Substitutions in a nanobody designed against a HicA family toxin

The target was a bacterial addiction module toxin of the HicA family: MKFRQVIEILNEYNITFLRNGKGSHKIYEGTHSGRTWMVVLSYDQLGDDAPKGTLDSIKRQSGIPKRRFRQ

The starting binder was a 123-residue nanobody: QVQLQESGGGLVQAGGSLRLTCALSERSSSIKVMGWFRQPPGKEREFVASLNWNSGRTHYTDSVKGRFTISRDNAENTLYLQMNSLKTEDTAVYYCAADRITVPMSDKDIEYWGQGTQVTVSS

The two are predicted to dock like this:
């Protein structure tokens, strides 16, 4: 799964770009399911593949159902 | 297809003001972020300002903070850049840019670009 696709999923759940963090970190934030979620992304290019461990962390940080990340 | 059309560029004296306008096509309701970039003579294109369409959050490059203001109209079809206290180093071609996802400042990752409008600040 590419990082552009990850961000598309985050945006579907109202999690949008907030600010840059340290280094190459990109901070995303939003509210869905009655809660505020914060997701930290780190990528060089939107066309890069997100590693499995990174996707697992994104699923936890985002509160998005894991099945949404299956294509 | 999303189309962007810039206007409002021109010649202005240092210390003056200009307001740039970017018209967004009606077919572009999926836009999540818009912004302004500029390309000074003989230099690389650089980020100026952005507006997150959903949250209203704005970001500015340091050299324009306090002088430039990015905003949008009530219909959310038009992006503005109000440029005050202009300096000769603000001389550039200004580009409107947009994307269907919220992305940080990277012009190589931005999906849609306008044609550009020239801003010239004379001393």
């Amino acid at each position: 799964m590419k990082f552009r696709q990850v961000i598309e999923i985050l945006n579907e759940y109202n999690i949008t770009f907030l600010r840059n963090g340290k280094g190459s970190h990109k901070i995303y934030e939003g509210t869905h399911s009655g809660r505020t979620w914060m997701v930290v992304l780190s990528y060089d290019q939107l066309g890069d593949d997100a590693p499995k461990g990174t996707l697992d962390s994104i699923k936890r940080q985002s509160g998005i159902p894991k099945r949404r990340f299956r294509q | 297809q999303v189309q962007l059309q810039e206007s409002g560029g021109g010649l202005v004296q240092a210390g003056g003001s200009l307001r740039l306008t970017c018209a967004l096509s009606e077919r572009s309701s999926s836009i999540k972020v818009m912004g302004w970039f500029r390309q000074p003579p003989g230099k690389e294109r650089e980020f100026v300002a952005s507006l997150n369409w959903n949250s209203g959050r704005t970001h500015y490059t340091d050299s324009v903070k306090g002088r430039f203001t990015i905003s949008r109209d009530n219909a959310e079809n038009t992006l503005y850049l109000q440029m005050n206290s202009l300096k000769t180093e603000d001389t550039a071609v200004y580009y409107c840019a947009a994307d269907r996802i919220t992305v940080p400042m990277s012009d190589k990752d931005i999906e849609y670009w306008g044609q550009g409008t020239q801003v010239t600040v004379s001393s």

The target site comprised helix residues R4, I7, E8 and N11, strand residues T16 to R19, Y28 and E29, and loop residues N14 and Y43 to G47. The binder initially met it mainly through CDR3, with R57 of CDR2 resting on target L18. Numbering is sequential along each chain, not by an antibody scheme. All structures and binding outcomes here were computed, and none came from an assay. Each round was compared with the baseline, the best design up to then.

Round 1 tried I101->D and V103->L in CDR3, and the pair was predicted to impair binding. Binder I101 had lain against target R4, I7 and E8, and V103 against target L46. The variant could not be placed reliably. An aspartate near E8 might be repelled, but the leucine was not tested separately.

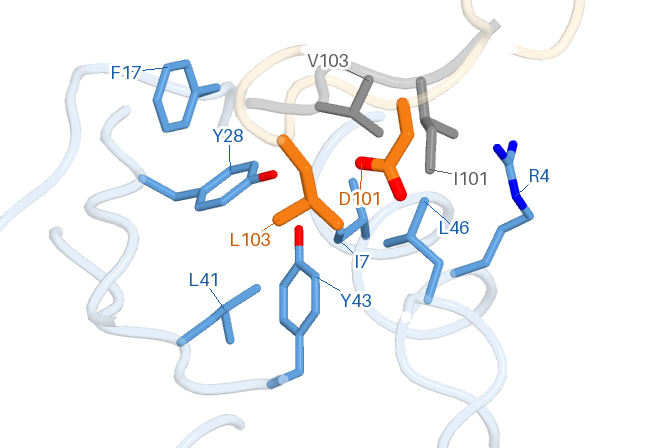
I101->D and V103->L laid onto the earlier design's pose near target R4, I7 and L46, with old side chains gray, new ones orange and target residues blue. These views use one predicted model apiece and draw its polar contacts as dashes; the text counts only contacts that most of the models share.

Round 2 combined I101->H, K108->R and D109->S, leaving the binder less likely to bind, by the model. Binder D109 had touched target L46 and hydrogen-bonded through its backbone to target R4, while K108 had no stable partner. With no dependable pose, the cause stayed unclear.

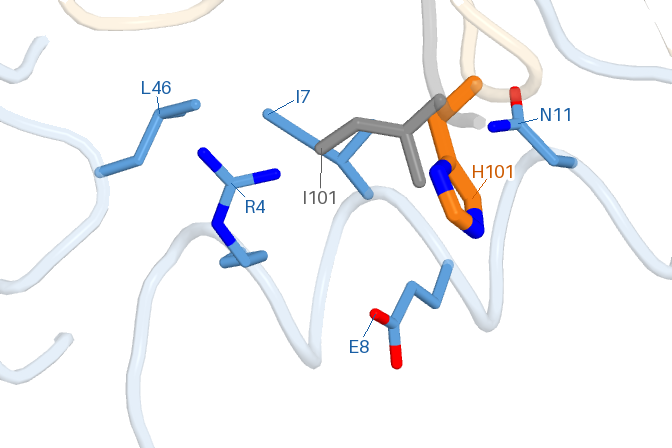
I101->H beside target R4, I7, E8 and N11.

In round 3, N52->G in CDR2 with I101->R was predicted to destabilize the complex. Binder N52 had only grazed target T16 and F17. Again no trustworthy pose emerged. Arginine could in principle pair with target E8, but it may also have been repelled by target R4.

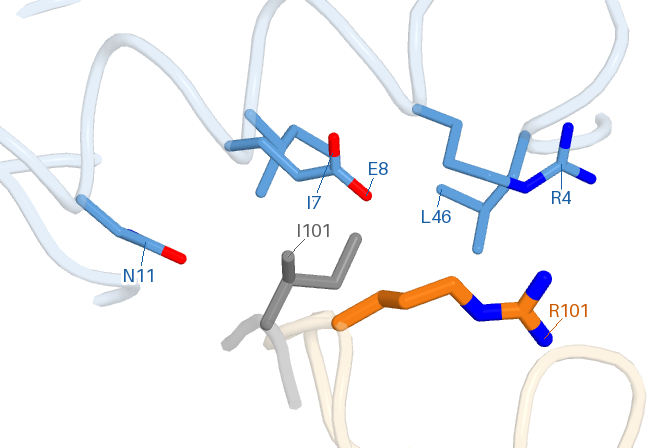
I101->R near target R4, I7 and E8.

Round 4 introduced I101->L and P104->I, which were predicted to impair binding. Binder P104 had rested on target F17 and K26, and the new arrangement was uncertain. Both replacements were hydrophobic, so shape or loop geometry may have mattered. The starting design remained the baseline.

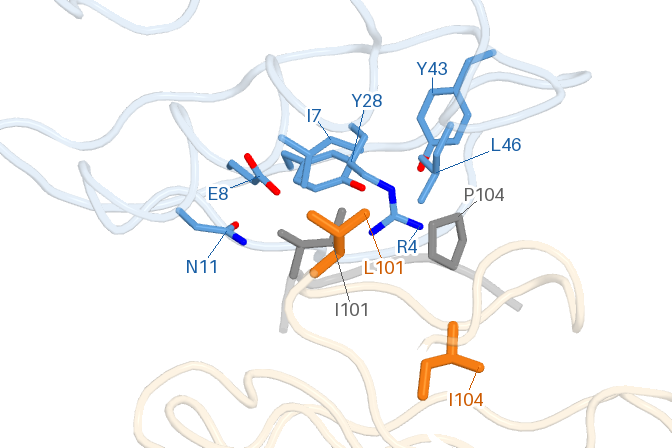
I101->L and P104->I near target R4, I7, Y28 and Y43.

Round 5 made T102->V, V103->S and I110->V in CDR3, a set predicted to improve binding. Binder V102 kept a backbone hydrogen bond to target N11 and contact with target T16, but lost threonine's other bonds to N11, F17 and Y28. S103 only brushed the target residues around L46, and position 110 stayed out of contact. Meanwhile binder K108 and D109 reached target Q45, and D109 bonded to the target L46 backbone. The loop may have settled differently, though no single substitution could be credited. All three were carried forward.

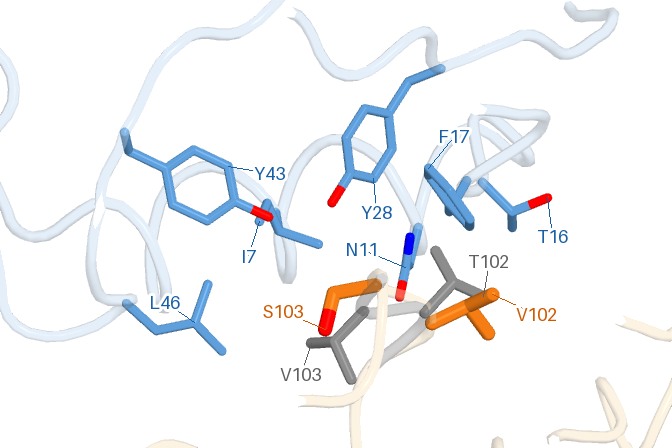
T102->V and V103->S among target N11, T16, F17 and L46.

Round 6 tested V33->E in CDR1 alone, and it was predicted to stabilize the complex greatly. Neither side chain touched the target consistently, but binder N52 gained a hydrogen bond to target T16. The effect was presumably indirect, and the contacts did not fully explain its size. E33 joined the baseline.

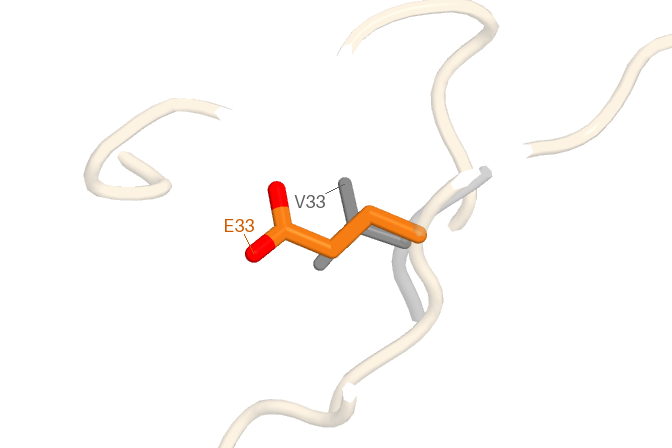
V33->E, with no target residue close enough to draw.

With R57->N and K108->W in round 7, the binder became far less likely to bind, by the model. Binder R57 had lain on target L18 and bonded to the target F17 backbone, while K108 had skimmed target Q45. No reliable pose remained. Either the shorter asparagine or the bulky tryptophan could have been responsible.

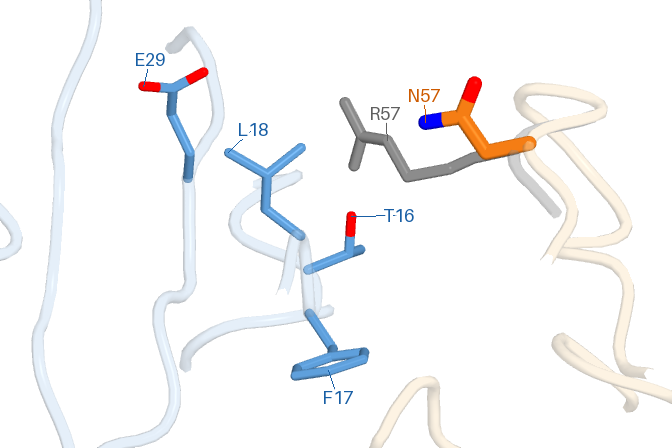
R57->N near target F17, L18 and E29.

Round 8, S28->T in CDR1, left predicted binding about the same. Neither residue had a lasting target contact, so the extra methyl group probably had nothing to act on. The baseline kept serine.

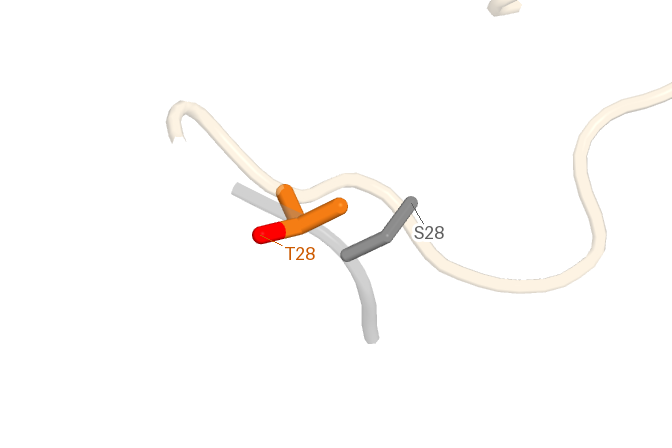
S28->T, with no target residue within drawing range.

Round 9 tried D109->S by itself, which was predicted to impair binding. The serine still touched target L46, but the hydrogen bonds to target R4 and the L46 backbone disappeared, as did contact with Q45. Binder E111 gained packing against R4, evidently not enough to compensate. Aspartate's reach and charge probably suited the backbone of this target loop better.

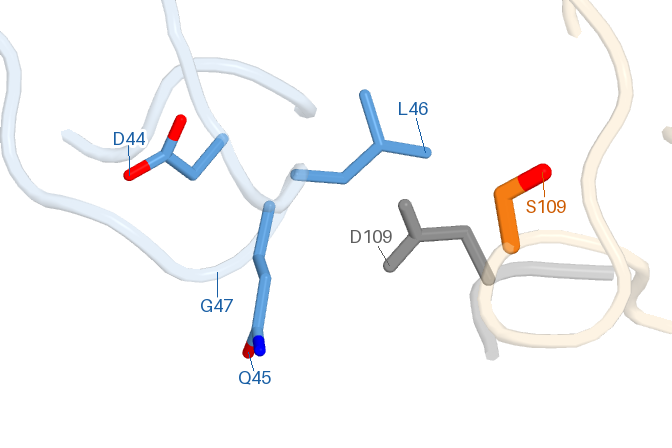
D109->S beside target Q45, L46 and G47.

Round 10 paired W53->L in CDR2 with P104->G in CDR3, and the model made this design much more likely to bind. Binder position 53 had no consistent contact before or after. Glycine gave up proline's packing on target F17 and K26, keeping only a faint touch on F17, while binder K108 gained a hydrogen bond to the target D44 backbone. A more flexible CDR3 may have allowed that, although W53->L could also have contributed. Both entered the baseline.

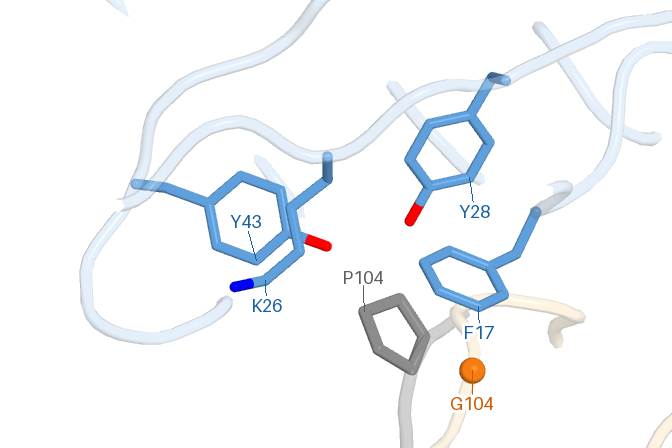
P104->G near target F17, K26 and Y28.

In round 11, D99->Y and S103->I were predicted to destabilize the complex severely. Binder D99 had formed a salt bridge with target R4, and S103 by then sat against target I7. The model found no convincing pose. Tyrosine could not supply the charge, and isoleucine may have crowded its neighbours.

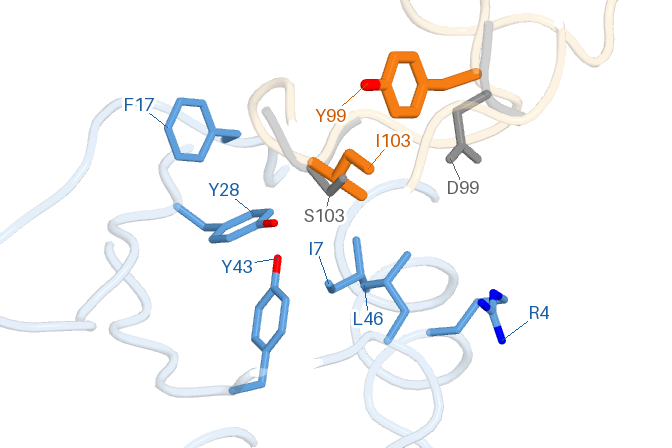
S103->I and D99->Y near target R4, I7 and Y28.

Round 12 made R57->M, with essentially no change in predicted binding. Methionine lay against target L18 as arginine had, suggesting that a long, flexible side chain mattered more here than positive charge. The baseline retained R57.

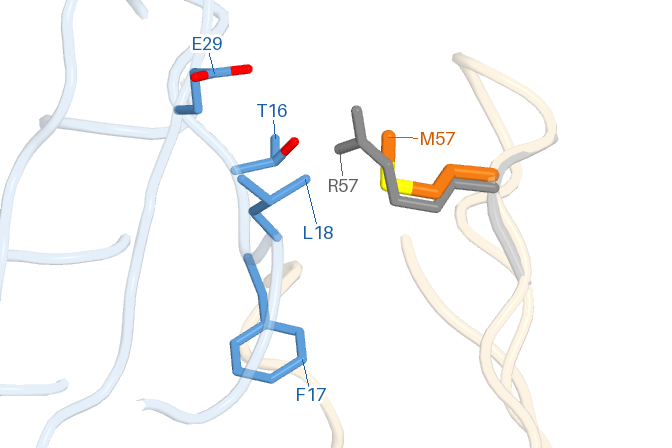
R57->M next to target F17 and L18.

Round 13 brought G104->A and D109->Y, which were predicted to impair binding sharply. Binder A104 made firmer contact with target F17, but Y109 lost aspartate's hydrogen bonds and only grazed target R4 and L46. Binder K108 also lost its salt bridge and hydrogen bond with target D44 and its contact with Q45. Loosening from that target loop plausibly outweighed any added packing.

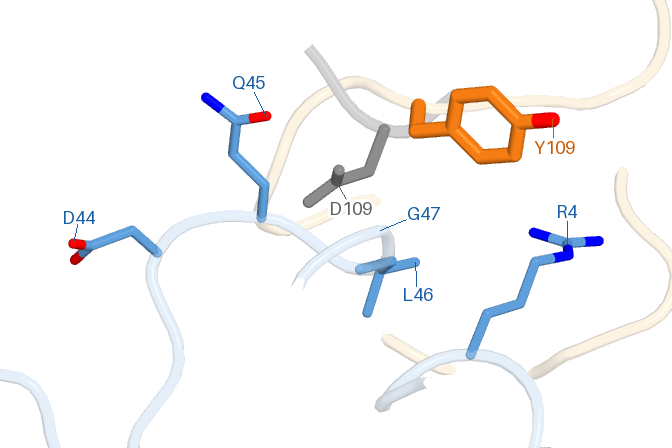
D109->Y near target R4, D44, Q45 and L46.

Round 14 combined H59->D in CDR2 with S103->G and D109->K, and the result was far less likely to bind, by the model. Binder H59 had rested on target F17 and bonded to the target L18 backbone. The variant had no credible pose. Lysine at 109 put positive charge near target R4, but all three substitutions altered contacting residues.

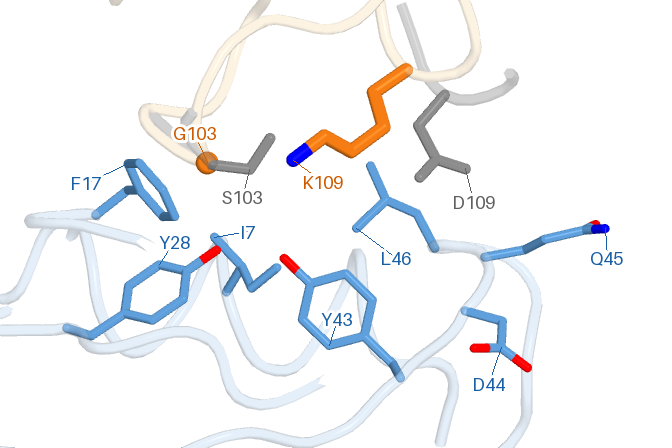
D109->K and S103->G near target I7, Q45 and L46.

For round 15, R57->Y with S103->G, the prediction was a strongly destabilized complex. Binder Y57 still met target L18, which H59 now touched as well. G103 lost the contact with target I7 and only brushed F17, Y28, Y43 and L46. That loss may have mattered, though a poor fit of the tyrosine could not be excluded.

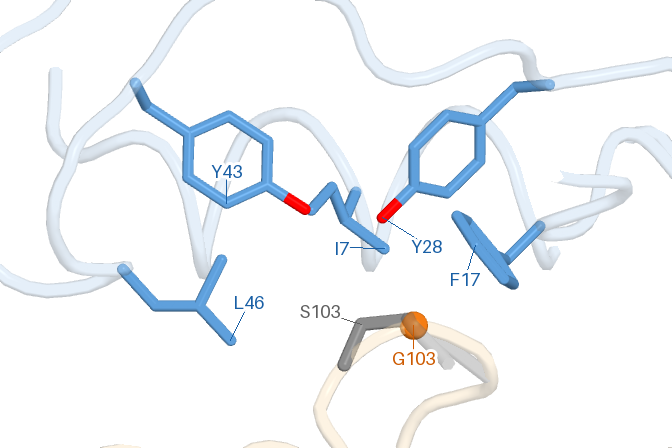
S103->G among target I7, F17, Y28 and Y43.

Round 16 tried R57->G and I101->L, together predicted to impair binding greatly. Binder G57 no longer reached target L18, and L101 kept target I7 and E8 but lost R4. Binder D99 and D109 also lost their bonds to R4, and K108 its hydrogen bond to target D44. A new backbone bond between binder V102 and target F17 apparently could not offset this.

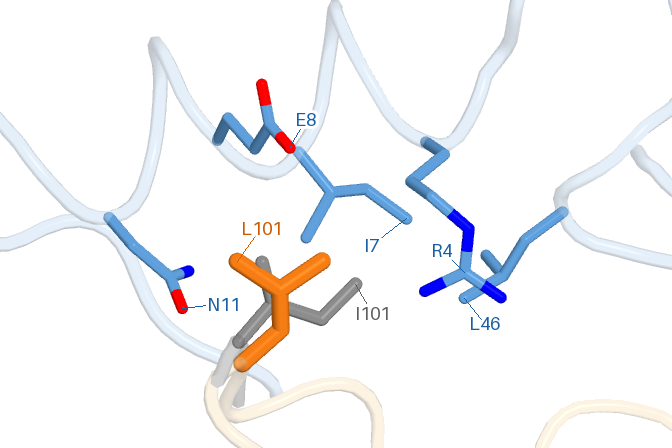
I101->L beside target R4, I7 and E8.

In round 17, R57->M, D109->Q and E111->F made the binder less likely to bind, by the model. Binder M57 stayed on target L18. Q109 kept the hydrogen bonds to target R4 and L46 and added one to the G47 backbone, but left Q45. F111 gave up glutamate's salt bridge to R4, while binder K108 lost its bonds to target D44 and S103 its contact with target I7. Since R57->M alone had been neutral, the CDR3 substitutions were the likelier cause.

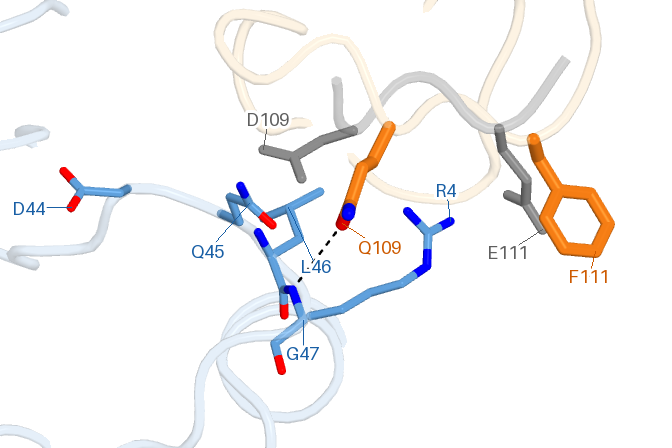
D109->Q and E111->F near target R4, L46 and G47.

Round 18 tested H59->F, which was predicted to destabilize the complex. The binder's phenylalanine lay against target F17 and L18 but could not make histidine's hydrogen bond to the L18 backbone. That polar contact seemed to be worth more than extra hydrophobic surface.

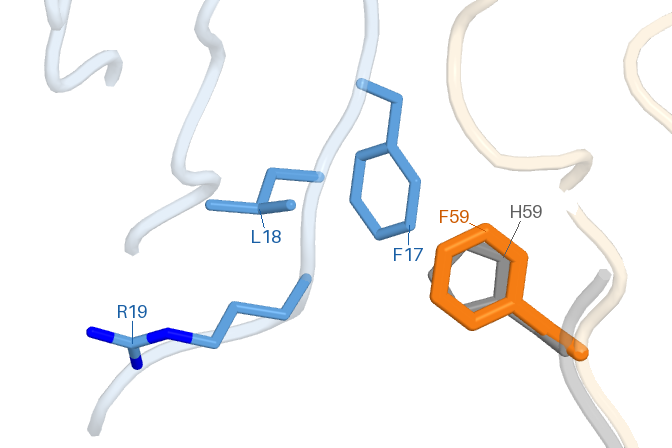
H59->F beside target F17, L18 and R19.

Round 19 made N52->K and R57->T, and binding was predicted to be heavily impaired. Binder K52 kept the hydrogen bond to target T16, and both K52 and V102 gained bonds to the target F17 backbone. However, T57 fell out of contact with target L18, and binder H59 lost its hold on F17 and L18. The new bonds probably did not make up for those losses.

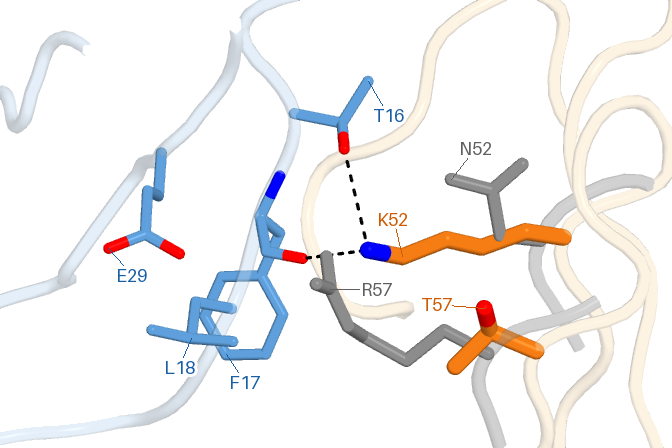
N52->K and R57->T near target T16, F17 and L18.

The best design overall was the baseline from round 10, carrying V33->E, W53->L, T102->V, V103->S, P104->G and I110->V. It had a confidently modelled interface and was far more likely to bind than the start, by the model: QVQLQESGGGLVQAGGSLRLTCALSERSSSIKEMGWFRQPPGKEREFVASLNLNSGRTHYTDSVKGRFTISRDNAENTLYLQMNSLKTEDTAVYYCAADRIVSGMSDKDVEYWGQGTQVTVSS

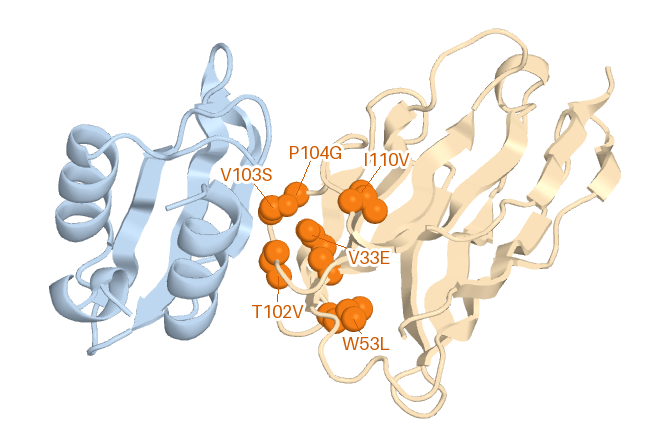
The whole final complex, with the target pale blue, the binder pale orange and side chains that differ from the start as orange spheres.

Against the target helix, the predictions favored acidic binder residues at 99 and 111 to pair with R4, isoleucine at 101 across R4, I7 and E8, and a small serine at 103 on I7. Along the target strand they favored N52 bonding to T16, V102 lying on T16, a long arginine or methionine at 57 on L18, and H59 bonding to the L18 backbone. At the target loop they favored K108 paired with D44 and D109 bonding to the L46 backbone. They also favored E33 and the L53 and G104 pair, despite little or no direct contact.

The clearest things to avoid, by the model, were serine at binder position 109 and phenylalanine at 59, each tested alone and each costing hydrogen bonding. Replacing I101, shortening residue 57 or removing the acids facing target R4 also accompanied poorer predictions, though only in combination with other substitutions.